Nanobody substitutions against a TIGR02444 family protein

The target was a TIGR02444 family protein from Gallaecimonas.

Target sequence: MSETFWDYCLLVYPQWEKQLLAWQQSHELDLNLYLLAAWLDEEELYLEQATWLALLSESRRIQAQWLAPYRALRHSLKGEVSQERYQELKAMELRLEREAQRQYQALVGRDPSAQDYPQNKAAGPKNLPRLKALYQLP

Starting nanobody (the binder), numbered sequentially along the chain: EVQLVESGGGLVQPGRSLTLSCAASGFTFSLYGMGWYRQAPGKQRELVAAITSRGTYYADSVKGRFTISRDNAKNSIYLQMNSLRPEDTALYYCAAWLYLSSGDYRYWGQGTQVTVSS

Here is the predicted structure of the unmutated complex.
């Protein structure tokens, strides 16, 4: 769960961006968890519900403690700093997003069932539908 | 600063081919998704093809006819357009983007016109 996940995100994001940003606004969706769930379904890996609940808890902590404040700071500096400086702020935000992804992937790695597929887990809804239900998304 | 410069557009007959090129500068090429969008008159801009270091995507309307590629040594991407149809007539834009959840980080070139007509 490495640069392959990051490349997956870059490839699908332009297709899903409008909807994902709308759900971020309306339901506080963490786009990283949504993309992680979609990617795990493509990789035919399954996470237990308890692991998804732990991921949501960690997501709330990370968003509140560093991602949301950093974005607010960056947005407040648009037009206040040079374009070159603003691009540096965007590059750092990218590194923070990748760090959040790495921390979520570490929690995924603790789930022993993520290595069992498809024998025991094929009978129920996949990761993305279950994550959407936790966010109450349609 | 991010710069994307397209070239290769023109007027061609249906069934013919064109290759679009986009030279990129001002960013770490491997960190960005890149691709081609097009906008026909009176329509919204649509994603045509995307490429990352490991994968590609094609819109259904061009799948099997268009091929996107990249040359890391030249910091460039290309769109090979075969079996062109009048419906492919549009202004084609090179784009680069980051995945970030807080805004539009899409950068655009100036566009290159492709016109397919008899």
């Amino acid at each position: 769960m490495s640069e392959t996940f990051w490349d997956y995100c870059l490839l699908v994001y332009p297709q899903w961006e409008k909807q994902l940003l709308a759900w971020q606004q309306s339901h506080e969706l963490d786009l990283n968890l949504y993309l992680l769930a979609a990617w795990l379904d493509e990789e035919e890996l399954y996470l237990e519900q308890a692991t998804w609940l732990a991921l949501l808890s960690e997501s709330r902590r990370i968003q509140a403690q560093w991602l949301a404040p950093y974005r607010a700071l960056r947005h407040s500096l648009k037009g206040e700093v040079s374009q070159e400086r603003y691009q540096e702020l965007k590059a750092m935000e990218l590194r923070l997003e990748r760090e959040a992804q790495r921390q979520y992937q570490a929690l995924v790695g603790r789930d022993p069932s993520a290595q069992d597929y498809p024998q025991n887990k094929a009978a129920g809804p996949k990761n993305l539908p279950r994550l959407k239900a936790l966010y109450q998304l349609p | 600063e991010v710069q994307l410069v397209e070239s290769g557009g023109g007027l061609v007959q249906p069934g013919r081919s064109l290759t679009l090129s986009c030279a990129a500068s001002g960013f770490t090429f491997s960190l960005y998704g890149m691709g081609w969008y097009r906008q026909a008159p009176g329509k919204q801009r649509e994603l045509v093809a995307a490429i990352t270091s490991r994968g590609t995507y094609y819109a259904d309307s061009v799948k099997g006819r268009f091929t996107i590629s990249r040359d890391n040594a030249k910091n460039s991407i290309y769109l090979q357009m075969n079996s062109l149809r009048p419906e492919d007539t549009a202004l084609y834009y090179c784009a680069a983007w980051l995945y970030l959840s807080s805004g539009d980080y899409r950068y655009w070139g100036q566009g290159t016109q492709v016109t397919v007509s008899s």

All structures were computed and all outcomes came from comparing predicted interfaces, with nothing measured.

Round 1 made p.Tyr99Asp in the binder's CDR3. In this variant, predicted recognition of the target was poorer than in the starting design. The tyrosine had nestled among target Trp6, Cys9, Tyr13, Leu31, Asn32 and Leu35, hydrogen bonding to the side chain and backbone of Asn32. Aspartate touched only target Leu94. A short, charged side chain probably suited this largely nonpolar pocket badly, and the start remained the working design.

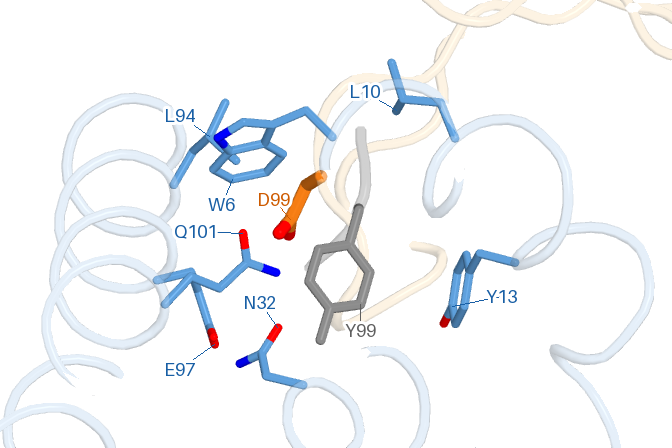
Close-up of p.Tyr99Asp, with the old side chain gray, the new one orange, and target residues including Trp6, Tyr13 and Asn32 blue. Throughout, dashed lines are the polar contacts of just the one model drawn; some don't hold up in repeat predictions, and the text doesn't count them.

Round 2 combined p.Thr52Val in CDR2 with p.Trp97Thr in CDR3. In silico, the pair was expected to lower affinity sharply. Binder Thr52 had rested against target Leu10 and Leu11, while Trp97 had lain on target Pro14 and hydrogen bonded to the Leu10 backbone. The variant could not be placed reliably on the target, so its contacts were unknown and neither substitution could be singled out.

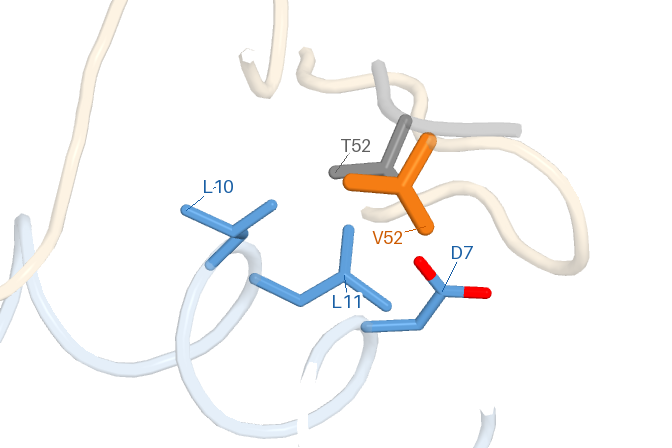
The p.Thr52Val substitution with target Asp7, Leu10 and Leu11.

Round 3 made p.Leu100Arg in CDR3. The modelled interaction kept about the strength of the working design. Leucine had leaned on target Glu93, Leu94 and Glu97. Arginine held on to Leu94 and Glu97, kept the backbone hydrogen bond to target Tyr13 and added a salt bridge with Glu97, while binder Ser101 lost touch with target Leu31. The charge pair may have offset the lost packing. Leucine was retained.

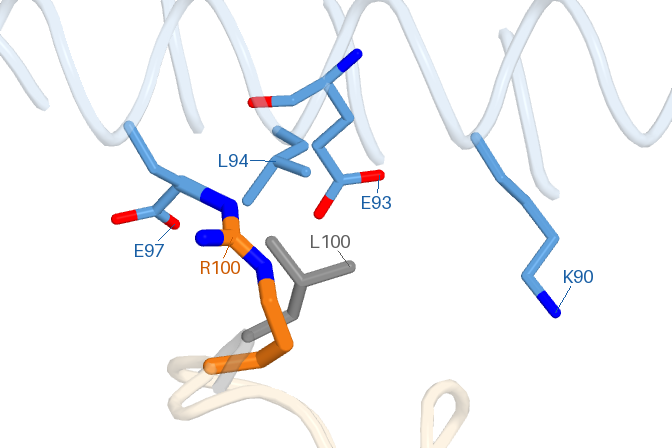
The p.Leu100Arg substitution with target Lys90, Glu93, Leu94 and Glu97.

Round 4 paired p.Leu31Ile in CDR1 with p.Ala50Lys in CDR2. For this pair, predicted binding got far worse. Binder Leu31 had only grazed target Trp6 and Leu10, as Ala50 had target Leu11, and no dependable arrangement emerged for the variant. A long, charged lysine may not have fitted in place of alanine, but such faint contacts did not establish a cause.

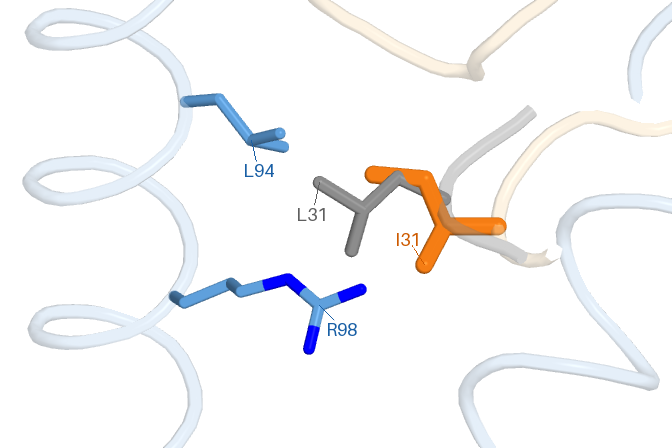
The p.Leu31Ile substitution with target Leu94 and Arg98.

Round 5 made p.Trp97Ser alone. Computed recognition of the target was far poorer than in the working design. The complex was too uncertain to read, but serine is too small to replace an indole that both covered target Pro14 and reached the Leu10 backbone. This suggested that binder position 97 was an anchor, whose loss could also have sufficed to explain round 2.

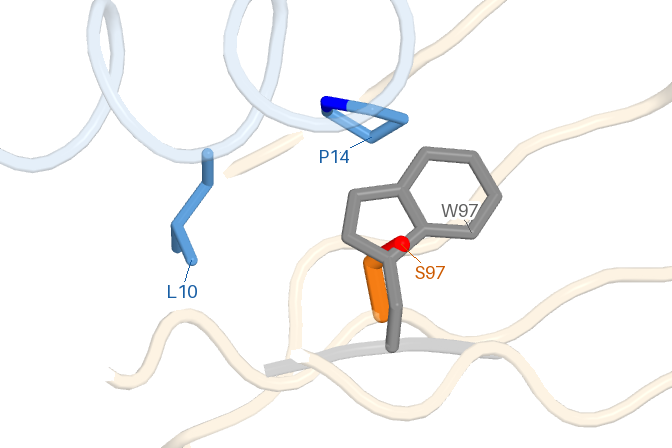
The p.Trp97Ser substitution with target Leu10 and Pro14.

Round 6 removed a CDR3 hydroxyl through p.Tyr105Phe. In silico, this left affinity about unchanged. The tyrosine's hydrogen bonds to target Arg74 and Glu93 disappeared, along with its packing against Arg74, but the ring stayed on target Lys90. Binder Ser101 gained a backbone hydrogen bond to target Glu97. The hydroxyl thus appeared dispensable, though the substitution was not carried forward.

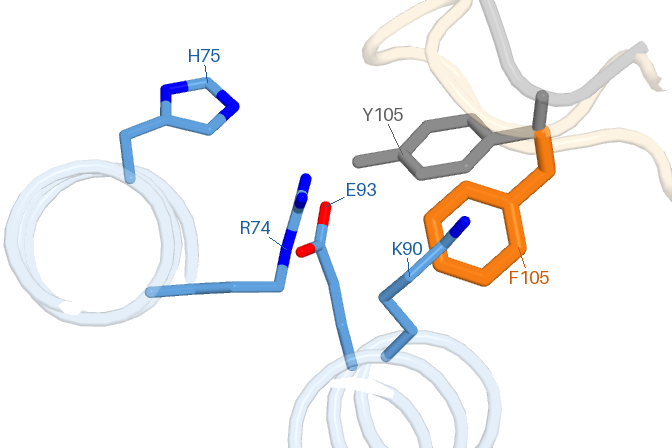
The p.Tyr105Phe substitution with target Arg74, His75, Lys90 and Glu93.

Round 7 combined p.Ser102Trp and p.Arg106Ala in CDR3. The predicted interaction lost strength against the working design. Tryptophan kept serine's contact with target Arg71 and added packing and a backbone hydrogen bond to target Gln24. Alanine gave up the salt bridge with target Glu17, and binder Tyr99 traded its bond to the target Asn32 backbone for one to Gln101. The missing salt bridge was a plausible cost, but was not tested separately.

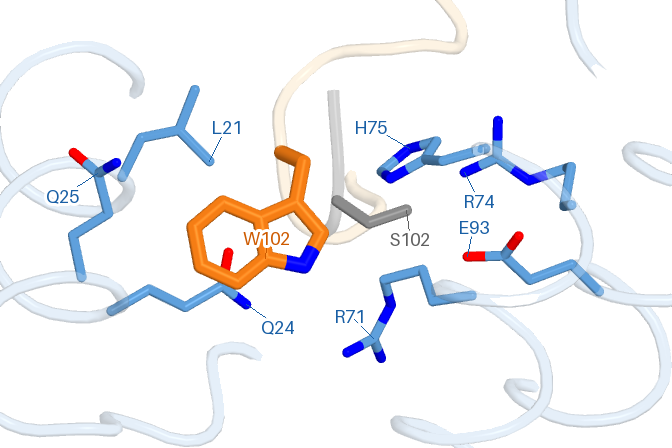
The p.Ser102Trp substitution with target residues including Gln24, Arg71 and Arg74.

Round 8 brought together p.Gly33Met in CDR1 and p.Asp104His in CDR3. Here, modelled binding got much worse. Binder Gly33 had scarcely reached target Leu10, and Asp104 had just brushed target Lys90. The variant had no trustworthy placement on the target. Crowding by methionine or loss of the negative charge might have mattered, but the contacts left this unresolved.

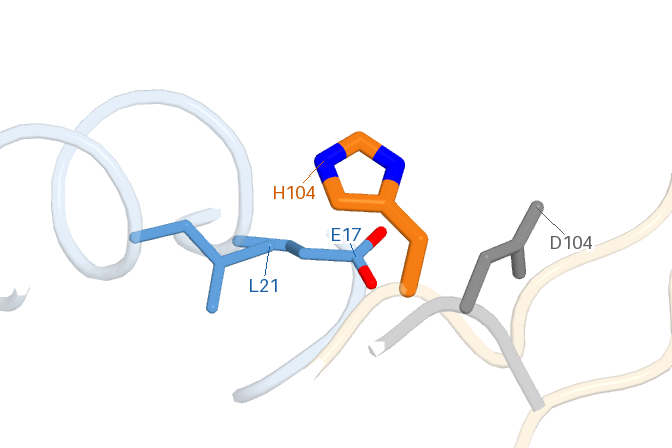
The p.Asp104His substitution with target Glu17 and Leu21.

Round 9 made p.Ser101Arg and p.Tyr105Leu. In this variant, predicted recognition was poorer than in the working design. Binder Ser101 had hydrogen bonded to target Gln24, Arg71 and Glu97. Arginine kept a bond to Gln24 and formed salt bridges with target Asp30 and Glu97, but brought its positive charge close to Arg71. Leucine at 105 retained only the contact with target Lys90. Charge repulsion, loss of the ring or both may have outweighed the salt bridges.

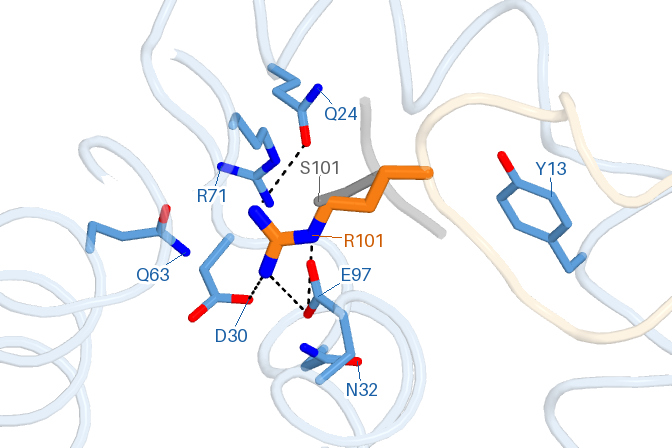
The p.Ser101Arg substitution with target residues including Gln24, Asp30, Arg71 and Glu97.

Round 10 changed CDR2 with p.Arg54Thr and p.Gly55Ile. In silico, the pair was expected to lower affinity. Threonine hydrogen bonded to target Asp7, where arginine had packed, and isoleucine settled against target Asp7 and Leu11, where glycine had offered little. However, binder Leu47, Tyr57 and Ser101 came away from target Pro14, Gln15 and Leu31, respectively. The local gains may have shifted how the whole binder sat.

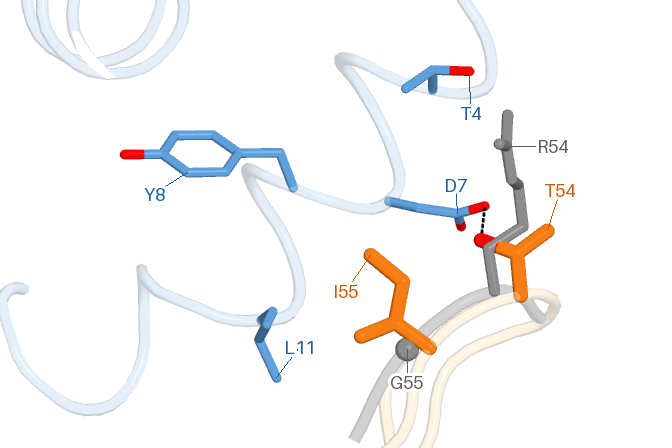
The p.Arg54Thr and p.Gly55Ile substitutions with target Thr4, Asp7, Tyr8 and Leu11.

Round 11 paired p.Leu31His in CDR1 with p.Tyr105Trp in CDR3. The computed interaction gained strength over the working design. Histidine, like the leucine before it, only skimmed target Leu10. Tryptophan lay against target Lys90 without the tyrosine's hydrogen bonds to Arg74 and Glu93. A broader ring might cover the lysine's aliphatic stem better, but the contacts did not explain the gain or assign it to either substitution. Both entered the working design.

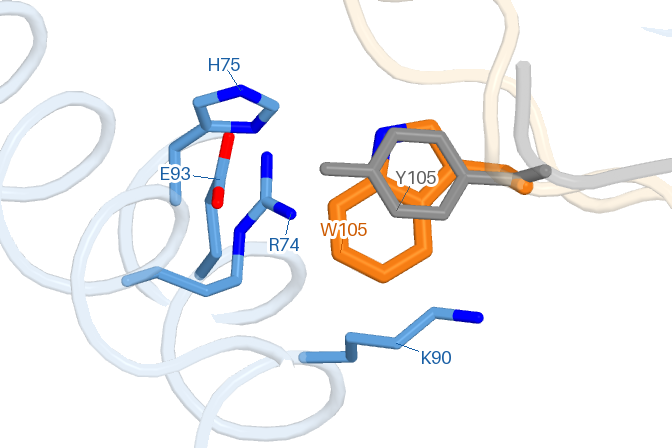
The p.Tyr105Trp substitution with target Arg74, His75, Lys90 and Glu93.

Round 12 applied p.Trp97Val and p.Trp105Gln to that design. With these substitutions, predicted binding got far worse. Valine still touched target Pro14, and glutamine still touched target Lys90, but the hydrogen bond from position 97 to the target Leu10 backbone was gone. Valine has no side-chain donor, and both replacements offered less surface than an indole, which probably contributed.

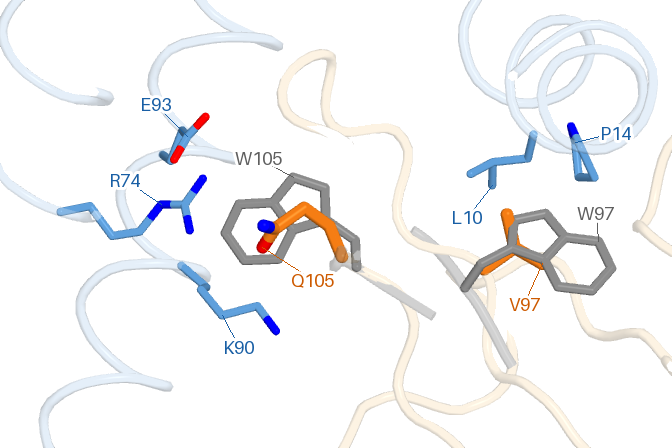
The p.Trp105Gln and p.Trp97Val substitutions with target residues including Leu10, Pro14 and Lys90.

Round 13 made p.Trp97Tyr. In this variant, modelled recognition was improved over the working design. Tyrosine preserved the hydrogen bond to the target Leu10 backbone and the contact with Pro14, and also packed against Leu10. Binder Arg54, Ser102 and Trp105 picked up target Leu11, Arg71 and Ala91, respectively, while Ser53 lost its hydrogen bond to target Asp7. A slimmer ring that could still donate a hydrogen bond seemed to allow a closer fit. Tyr97 joined the working design.

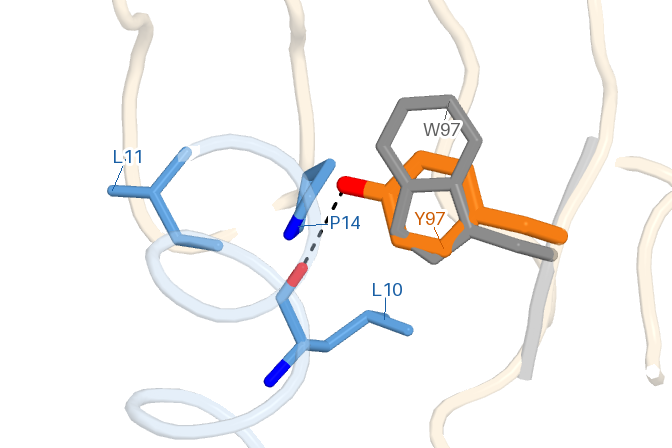
The p.Trp97Tyr substitution with target Leu10, Leu11 and Pro14.

Round 14 combined p.Ser53Arg in CDR2 with p.Leu100Arg in CDR3. In silico, affinity fell steeply. Arg53 formed salt bridges with target Glu3 and Asp7, where serine had made only glancing contact with Asp7. Arg100, however, exchanged leucine's packing on target Glu93, Leu94 and Glu97 for marginal contacts, and binder Ser102 lost a hydrogen bond to target Arg74. The new charge pairs apparently could not compensate for a loosened CDR3.

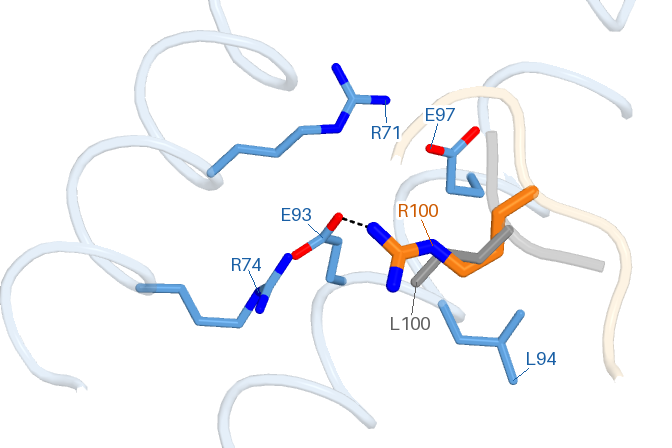
The p.Leu100Arg substitution with target Arg71, Arg74, Glu93, Leu94 and Glu97.

Round 15 made p.Leu98Glu and p.Asp104Leu in CDR3. The predicted interaction lost a great deal of strength against the working design. By then, binder Asp104 had a salt bridge with target Arg74, a hydrogen bond to His75 and a backbone hydrogen bond to Lys90. Leucine lost these and merely grazed target Glu17. Glu98 set a charged side chain against nonpolar target Leu94, which Leu98 had hardly reached. Either change could have been costly.

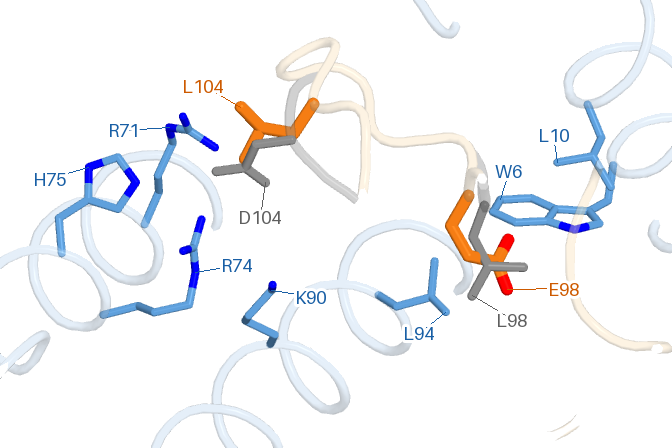
The p.Asp104Leu and p.Leu98Glu substitutions with target residues including Arg74, His75, Lys90 and Leu94.

Round 16 tried p.Leu100Arg alone in the working design. In this setting, computed binding got far worse. Arg100 made a backbone hydrogen bond to target Tyr13, but lost the packing on Glu93, Leu94 and Glu97 and formed no salt bridge. Binder Ser101, Ser102 and Trp105 also lost their contacts with target Leu31, Arg74 and Ala91, respectively. The substitution had been neutral in round 3, so the intervening changes may have seated the loop where arginine could no longer pair with Glu97.

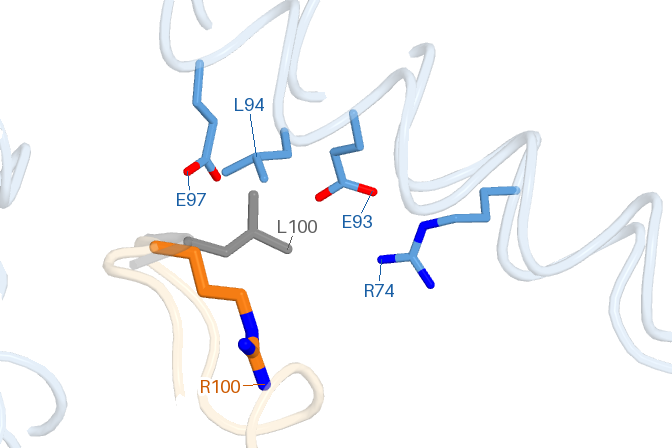
The p.Leu100Arg substitution with target Arg74, Glu93, Leu94 and Glu97.

The best design overall came from round 13 and carried p.Leu31His, p.Trp97Tyr and p.Tyr105Trp. It was predicted to bind far better than the start, with moderate confidence in the modelled interface.

Final sequence: EVQLVESGGGLVQPGRSLTLSCAASGFTFSHYGMGWYRQAPGKQRELVAAITSRGTYYADSVKGRFTISRDNAKNSIYLQMNSLRPEDTALYYCAAYLYLSSGDWRYWGQGTQVTVSS

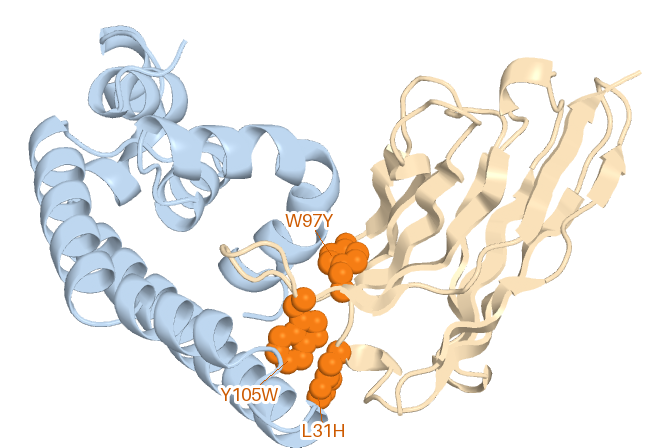
The whole final complex, with the target pale blue, the binder pale orange and the side chains that differ from the start as orange spheres.

The predictions favored an interface carried by CDR3, with aromatic side chains at binder positions 97, 99 and 105. Position 97 did best with a ring able to cover target Pro14 and hydrogen bond to the Leu10 backbone, tyrosine ahead of tryptophan. Tyr99 filled the pocket around target Trp6, Tyr13 and Asn32. The ring at 105 lay on target Lys90 and needed no hydroxyl, though tryptophan's advantage was seen only together with binder His31.

Around these rings, the favored design kept a nonpolar Leu100 on target Leu94, a small, polar Ser101 between target Arg71 and Glu97, an acidic Asp104 facing target Arg74 and a basic Arg106 facing target Glu17. The predictions argued against small residues at 97, aspartate at 99 and, in the improved design, arginine at 100. Larger residues at 33, 50, 53, 55, 101 and 102, and loss of the charges at 104 and 106, also fared poorly, but only paired substitutions tested them. New salt bridges brought no predicted gain when existing packing was lost along the way.